An isoleucine on a strand of ThiS, a sulfur carrier protein from Pedobacter, lies at the heart of this binding site, among small hydrophobic residues bordered by polar loops. A helical minibinder of 94 residues is modelled against it. Computation decides whether each change strengthens, weakens or preserves binding and also supplies every structure, so nothing here is measured.

Target sequence: MEITVNHQNYHLTAGCSVAEMLSSVLQAEPRNIAVAVNQSIVAKSNWHMHLLMPGDQVILIKATQGG

Starting binder: MEKEKEEEELKEEIKQRLINILIKQMEEFDDDSDPKTAKAAQRLFKLLVKFQNNPDAFNEDFIEEIAEPTIIIVGKDDEEAKELFKLMKRLARL

A model of the two together, with the target as the first chain:
């Protein structure tokens, strides 16, 4: 399954959740991050329930840690 | 000449505070949340993506566009929102 994250292509397991995608893309725990799929925000409580589809466009905004 | 450096520092601080507000809202947000707050969060997200992709988009019109969704999300009496708006006013005077 191919999706885009911040306009870069990623190949993920079919039926991958947003939570699983974040673990694969970030290779770390997703902290201080906001996620939208196809221009619709996915709340953190829904990351594990939101299944990604081929061609989904994911946008991540990550806060830079101050100090 | 220092105005340009101060402007960039203010824009970055405002951006980070807005991202933190959005992230905190999304951690507390679920499907039963108030639709007005949900729409405001989506609007704020889209505006932050626009800035991330094009820093020159961060201008007076952009500042006005982010104020309303921020107030909806955190409320006008929130102390973090008050500090954010002080920074926005300071940036607008530059």
């Amino acid at each position: 399954m191919e999706i885009t994250v911040n306009h870069q292509n990623y190949h993920l397991t079919a039926g991958c959740s947003v939570a699983e995608m974040l673990s694969s893309v970030l290779q770390a725990e997703p902290r201080n991050i906001a996620v939208a799929v196809n221009q619709s925000i996915v709340a953190k409580s829904n990351w594990h329930m939101h299944l990604l589809m081929p061609g989904d466009q994911v946008i991540l905004i990550k806060a830079t840690q101050g100090g | 000449m220092e105005k340009e450096k101060e402007e960039e520092e203010l824009k970055e601080e405002i951006k980070q505070r807005l991202i933190n507000i959005l992230i905190k809202q999304m951690e507390e947000f679920d499907d039963d949340s108030d639709p007005k707050t949900a729409k405001a969060a989506q609007r704020l997200f889209k505006l932050l993506v626009k800035f991330q992709n094009n820093p020159d988009a961060f201008n007076e019109d952009f500042i006005e566009e982010i104020a309303e969704p921020t107030i909806i999300i955190v409320g006008k009496d929130d102390e973090e929102a008050k500090e954010l708006f002080k920074l926005m006013k300071r940036l607008a005077r530059l």

The binder's first two helices and the loop between them cover the site, with binder Phe45 lying over the target's strands and reaching that isoleucine, Ile61. Each variant is built on the parent sequence, the best design so far, and compared with it.

## Variant 1: Asp30Asn

Binder Asp30, in the connecting loop, makes no lasting contact with the target. With Asn there, predicted binding is about the same, and the parent stays. Asn30 also makes none, so the charge seems to matter little.

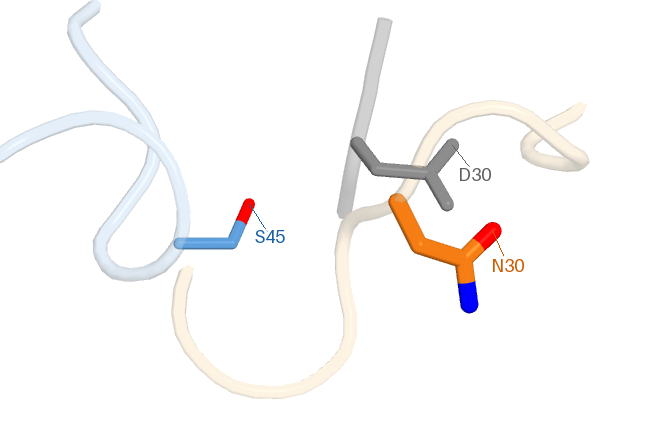
Asp30Asn near target Ser45, with the old side chain gray, the new one orange and target residues blue. Dashes in these pictures mark polar contacts in a single prediction; the text counts only contacts that most of the models share.

## Variant 2: Phe45Trp

Binder Phe45, on helix 2, rests on target Ala34, Val35, Ala36, Ile41, Ile59 and Ile61. The Trp variant is predicted to bind more weakly and is dropped. It has no reliable placement on the target, perhaps because the larger ring cannot fit this hydrophobic patch.

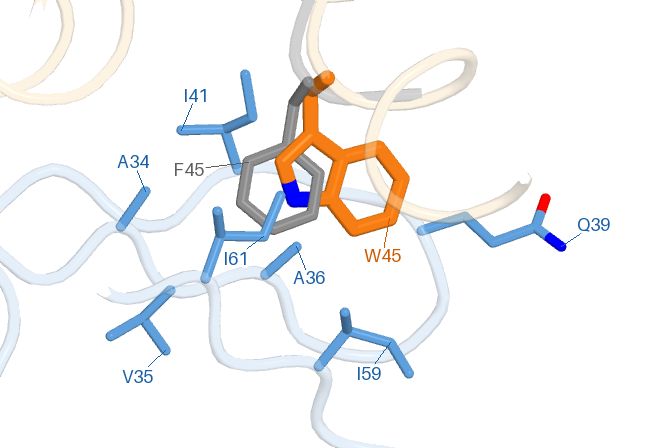
Phe45Trp among target Ala34, Ala36, Ile41, Ile59 and Ile61.

## Variant 3: Asp31Gln

In the loop, binder Asp31 hydrogen-bonds to target Asn46. Gln leaves predicted binding essentially unchanged and is not kept. The bond disappears with nothing in its place, suggesting that it contributes little, as is common where water can compete.

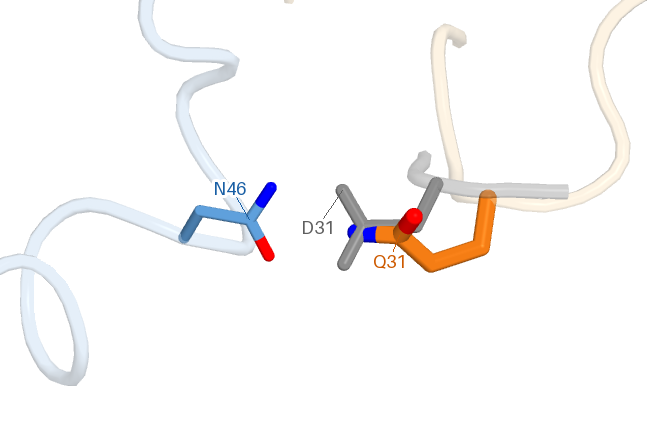
Asp31Gln beside target Asn46.

## Variant 4: Gln52Trp

Binder Gln52, on helix 2, grazes target Asn6, Leu60 and Ile61. Weaker binding is predicted with Trp, so the parent stands. The binder's position becomes uncertain, possibly because a rigid ring crowds an edge that a flexible amide can fit.

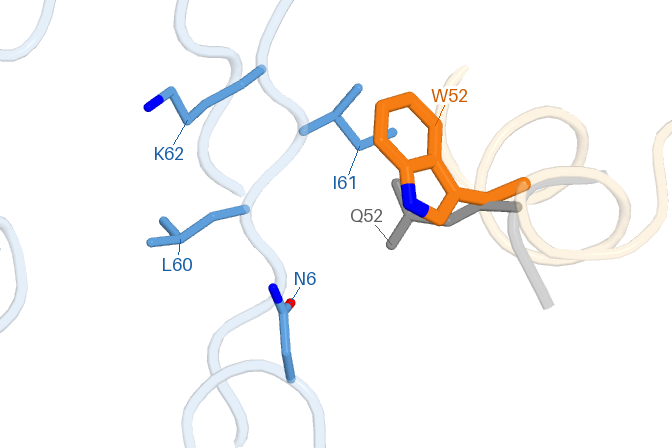
Gln52Trp near target Asn6, Leu60, Ile61 and Lys62.

## Variant 5: Gln16Ile, Gln52His, Asn53Leu

Binder Gln16, on helix 1, lies against target Thr64 and hydrogen-bonds to its side chain and backbone. Binder Gln52 brushes target Asn6, Leu60 and Ile61, and binder Asn53 brushes target His7. This variant is predicted to bind more weakly and is discarded. No dependable complex emerges. Ile cannot make Gln16's hydrogen bonds, but any of the substitutions could be responsible.

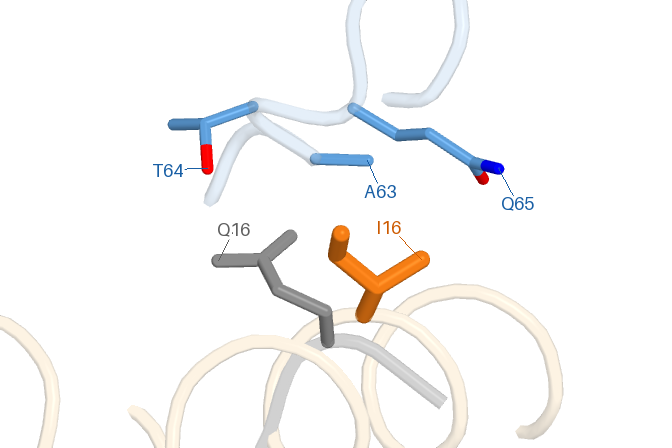
Gln16Ile beside target Ala63, Thr64 and Gln65.

## Variant 6: Met26Gln

Binder Met26, on helix 1, contacts target Ala34, Val35 and Ile41, and its backbone bonds to that of target Lys44. Predicted binding holds level, and Met stays. Gln26 keeps the backbone link, hydrogen-bonds to the backbones of target Ile33 and Val35, and rests on target Ala34, Ala43, Lys44 and Trp47. These bonds may just repay the cost of burying an amide.

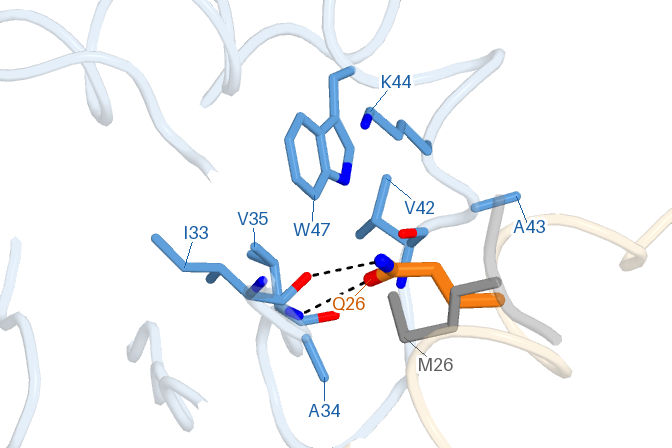
Met26Gln among target Ile33, Ala34, Val35, Ala43, Lys44 and Trp47.

## Variant 7: Leu48Val

Binder Leu48, on helix 2, only skims target Ile61. The variant is predicted to bind about as well as the parent, which is retained. Val48 settles against Ile61 while binder Leu22 loses target Ala34, possibly an even trade.

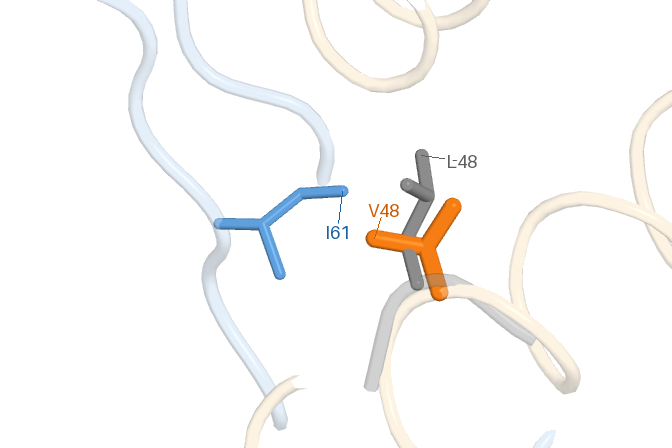
Leu48Val next to target Ile61.

## Variant 8: Ala38Ile

Binder Ala38, on helix 2, has no regular partner on the target. With Ile, the design is predicted to bind much more tightly and becomes the parent sequence.

Ile38 itself just reaches target Ile41. Binder Gln42 now leans on target Ser40 and hydrogen-bonds to the backbone of Ile41, while binder Met26 loses target Val35 and binder Val49 loses target Ile59. The larger side chain may reseat the helix against the target loop, since its own light contact hardly explains so large a gain.

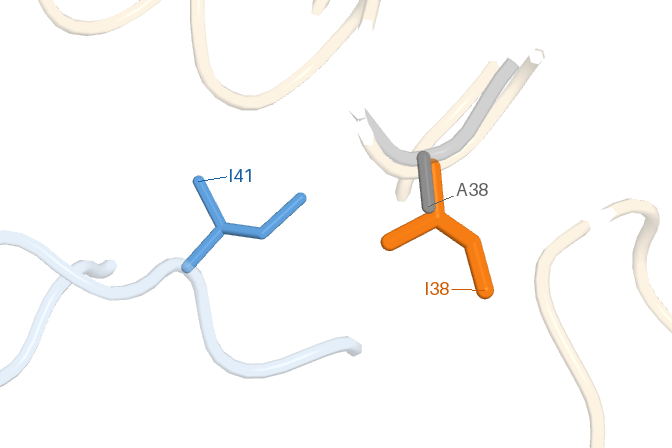
Ala38Ile near target Ile41.

## Variant 9: Glu27Asp, Gln42Asn, Glu65Lys

In the new parent, binder Glu27 on helix 1 grazes target Lys44. Binder Gln42 contacts target Ser40 and bonds to the backbones of target Gln39 and Ile41, while binder Glu65 on helix 3 has no steady partner. Predicted binding is little changed, and none of the substitutions is kept.

Asp27 still grazes Lys44, and Lys65 stays clear. Asn42 rests on Ile41 and keeps only that backbone bond. Binder Lys46 gains contact with Gln39 and binder Met26 loses its link to Lys44, so opposing effects may cancel.

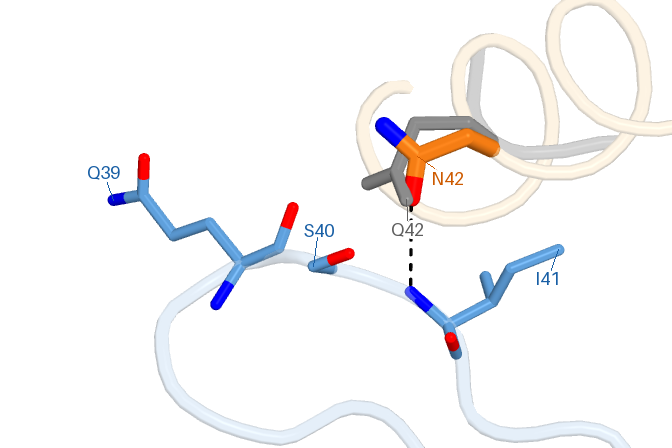
Gln42Asn beside target Gln39, Ser40 and Ile41.

## Variant 10: Gln16Asn, Gln42Asn

Both binder glutamines are shortened: Gln16, which bonds to and rests on target Thr64, and Gln42, which spans target Gln39 to Ile41. The pair is predicted to bind more weakly and is set aside. Asn16 preserves the hydrogen bonds but loses the packing, and Asn42 retains only the Ile41 backbone bond. Reduced reach at either position could be the cause.

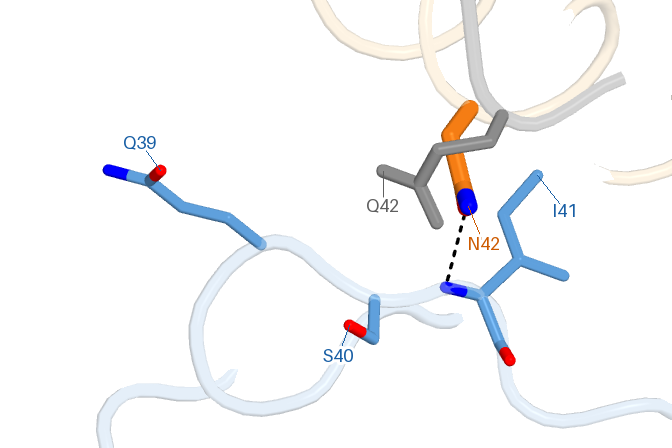
Gln42Asn with target Gln39, Ser40 and Ile41.

## Variant 11: Phe45Tyr

A hydroxyl is added to binder Phe45, which covers target Ala34 to Ala36, Ile41, Ile59 and Ile61. The prediction is weaker binding, so Phe remains. Tyr45 keeps Ala36, Ile41 and Ile61 and picks up target Gln39, but leaves Ala34, Val35 and Ile59. Together with the Trp result, this suggests a patch suited to a plain ring no larger than Phe.

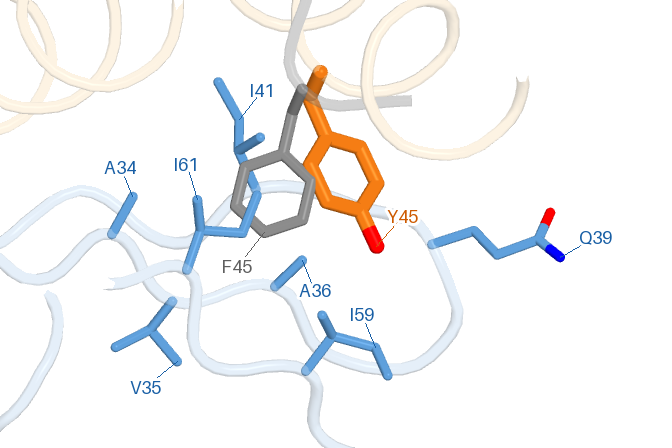
Phe45Tyr over target Ala34, Val35, Ala36, Gln39, Ile41, Ile59 and Ile61.

## Variant 12: Ile19Leu, Leu22Lys

On helix 1, binder Ile19 sits against target Ile61 and Ala63, and binder Leu22 against target Ala34. This variant is predicted to bind far more weakly and is abandoned. It finds no convincing position on the target. Burying a lysine's charge is a plausible cause, although the altered branching at position 19 may contribute.

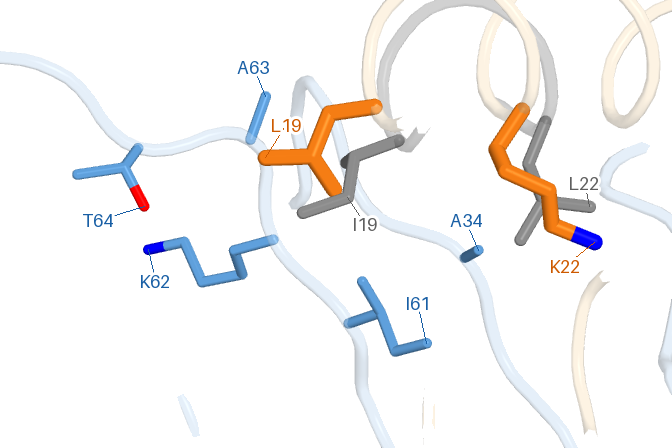
Ile19Leu and Leu22Lys laid onto the parent's pose, near target Ala34, Ile61 and Ala63.

## Variant 13: Gln42Asn

Binder Gln42, which touches target Ser40 and bonds to the backbones of target Gln39 and Ile41, is now changed alone. Binding is predicted to weaken, and Gln is retained. Asn42 holds only the Ile41 bond, and extra packing by binder Leu22 and Met26 apparently does not compensate. Asn seems too short to span this loop, a cost that the accompanying substitutions may have masked in variant 9.

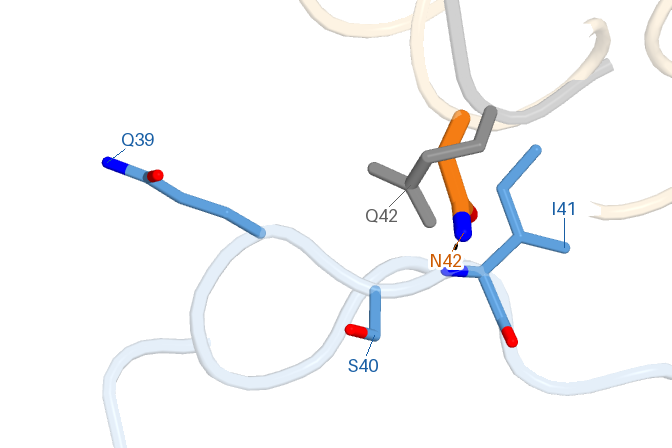
Gln42Asn alongside target Gln39, Ser40 and Ile41.

## Variant 14: Arg17Gln, Ser33Thr

Neither binder Arg17 on helix 1 nor binder Ser33 in the loop has a steady target contact. The variant is predicted to bind more weakly and is not carried forward. The new residues make none either. Binder Met26 loses its backbone link to target Lys44, but that also happened in variant 9, so the contacts leave the result unexplained.

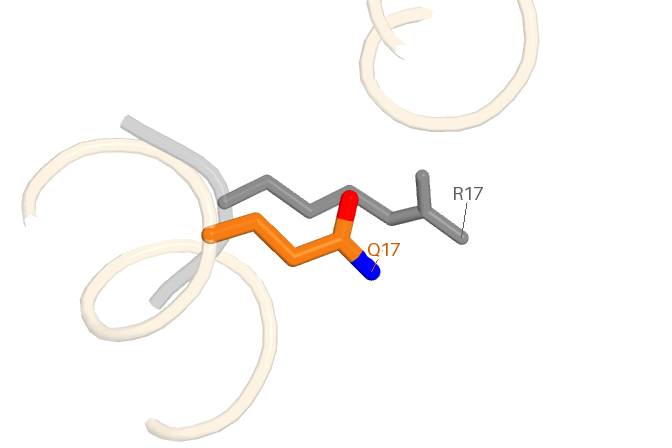
Arg17Gln, with no target residue close enough to draw.

## Variant 15: Leu48Trp

Binder Leu48, in light contact with target Ile61, is exchanged for a large aromatic residue. Much weaker binding is predicted, and the parent stands. No trustworthy complex is obtained. Since Val was tolerated, there is probably room here only for a modest side chain.

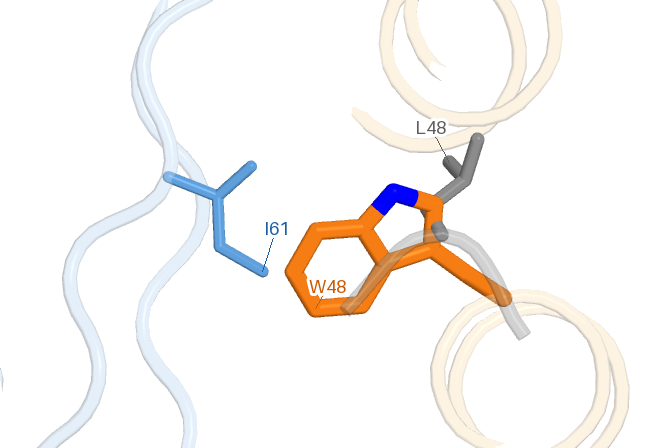
Leu48Trp beside target Ile61.

## Variant 16: Asn20Ile, Val49Ala, Ala92Gln

Binder Asn20 on helix 1 brushes target Ala63, binder Val49 on helix 2 rests on target Ile61, and binder Ala92 on helix 4 has no steady contact. The combination is predicted to bind more tightly and becomes the parent sequence.

Ile20 still brushes Ala63, Gln92 stays clear, and Ala49 skims target Ile59 and Ile61. Binder Gln52 now hydrogen-bonds to the backbone of target Leu60, and binder Asn53 to target His7. A smaller residue at 49 may let the helix approach more closely, but no substitution can be credited alone.

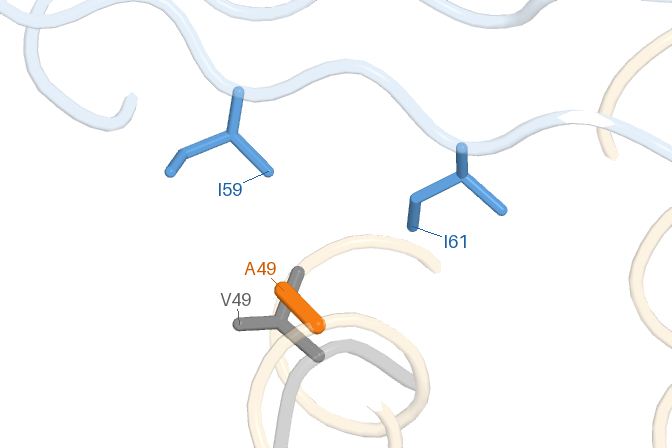
Val49Ala next to target Ile59 and Ile61.

## Variant 17: Met26Leu, Phe29Leu, Gln42Asp

Binder Met26 contacts target Ala34 and Ile41, and binder Phe29 in the loop covers target Ile41 and Ala43. Binder Gln42 bonds to the backbones of target Gln39 and Ile41. Predicted binding falls, and the variant is dropped.

Leu26 keeps its partners, Leu29 loses its own, and Asp42 merely grazes the loop. Asp is short and, when charged, cannot donate a side-chain hydrogen bond, which may explain part of the decline.

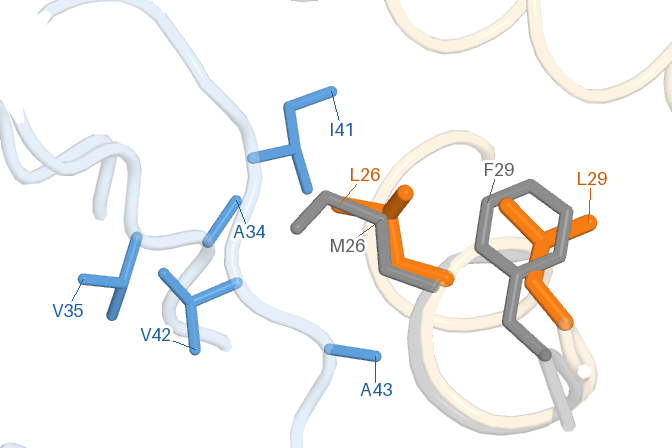
Met26Leu and Phe29Leu near target Ala34, Ile41 and Ala43.

## Variant 18: Glu27Asp, Phe29Met

Binder Glu27 now lies against target Lys44, and binder Phe29 against target Ile41 and Ala43. Tighter binding is predicted, and both substitutions enter the parent sequence.

Asp27 touches Lys44 only lightly. Met29 keeps Phe's partners and adds a hydrogen bond from its backbone to target Ser45. Binder Asp31 regains its bond to target Asn46, while binder Gln16 loses packing on target Thr64. Flexible Met may let the loop settle, though its effect is not separated from that of Asp27.

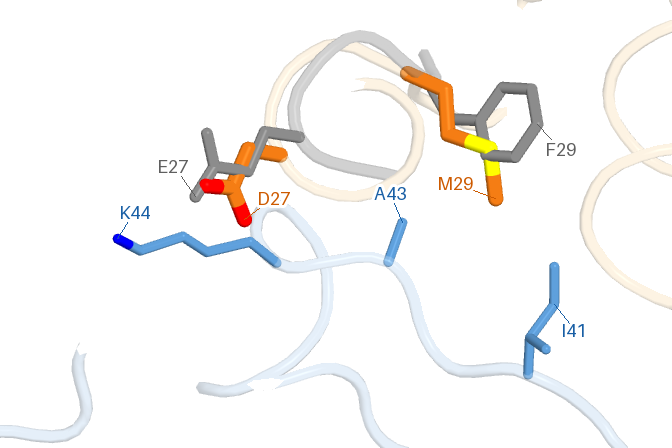
Phe29Met and Glu27Asp beside target Ile41, Ala43 and Lys44.

## Variant 19: Glu2Ser

Binder Glu2, near the N-terminus, makes no persistent target contact. The Ser variant is predicted to bind more tightly and is adopted. Ser2 makes none either, so the contacts do not account for the gain.

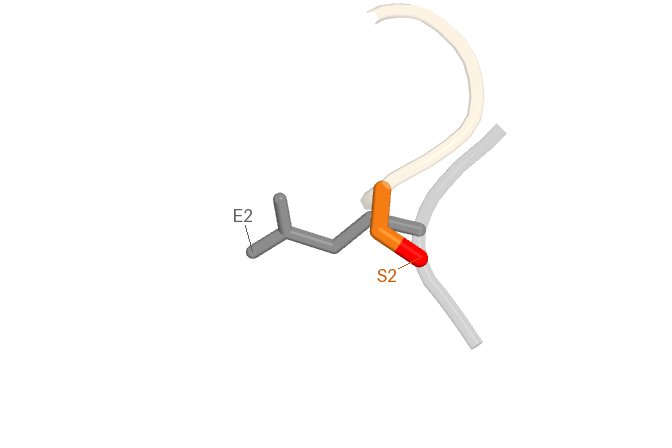
Glu2Ser, with no target residue near enough to show.

## What the target wants

The best design is variant 19, carrying Glu2Ser, Asn20Ile, Glu27Asp, Phe29Met, Ala38Ile, Val49Ala and Ala92Gln. It is predicted to bind far more tightly than the starting binder, with a confidently modelled interface.

Final binder: MSKEKEEEELKEEIKQRLIIILIKQMDEMDDDSDPKTIKAAQRLFKLLAKFQNNPDAFNEDFIEEIAEPTIIIVGKDDEEAKELFKLMKRLQRL

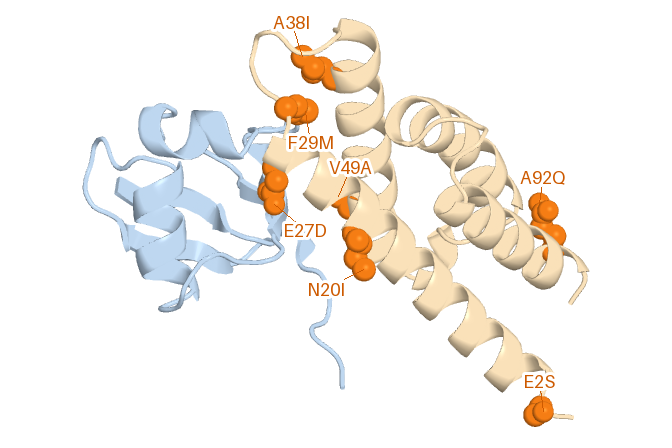
The final complex, with the target pale blue, the binder pale orange and side chains that differ from the start as orange spheres.

The predictions favor a closely fitted hydrophobic center. Binder Phe45 covers the target's strands, supported by Ile19, Leu22 and Ile23 over target Ala34, Ile61 and Ala63. Binder Met26 and Met29 meet target Ile41, although Gln serves about equally at 26. Ile at binder position 38 gives the largest predicted gain, and Ala at 49 belongs to a favorable combination.

Around the rim, the predictions favor amides that reach their partners: binder Gln42 to the backbone of target Gln39 and Ile41, Gln16 to target Thor64's side chain and backbone, Gln52 to the backbone of target Leu60, and Asn53 to target His7. Of these, only the length of Gln42 is tested alone.

They disfavor Trp at binder positions 45, 48 and 52, Tyr at 45, and shorter side chains at 42. Lys at 22 is also suspect, though it was tried only alongside Ile19Leu.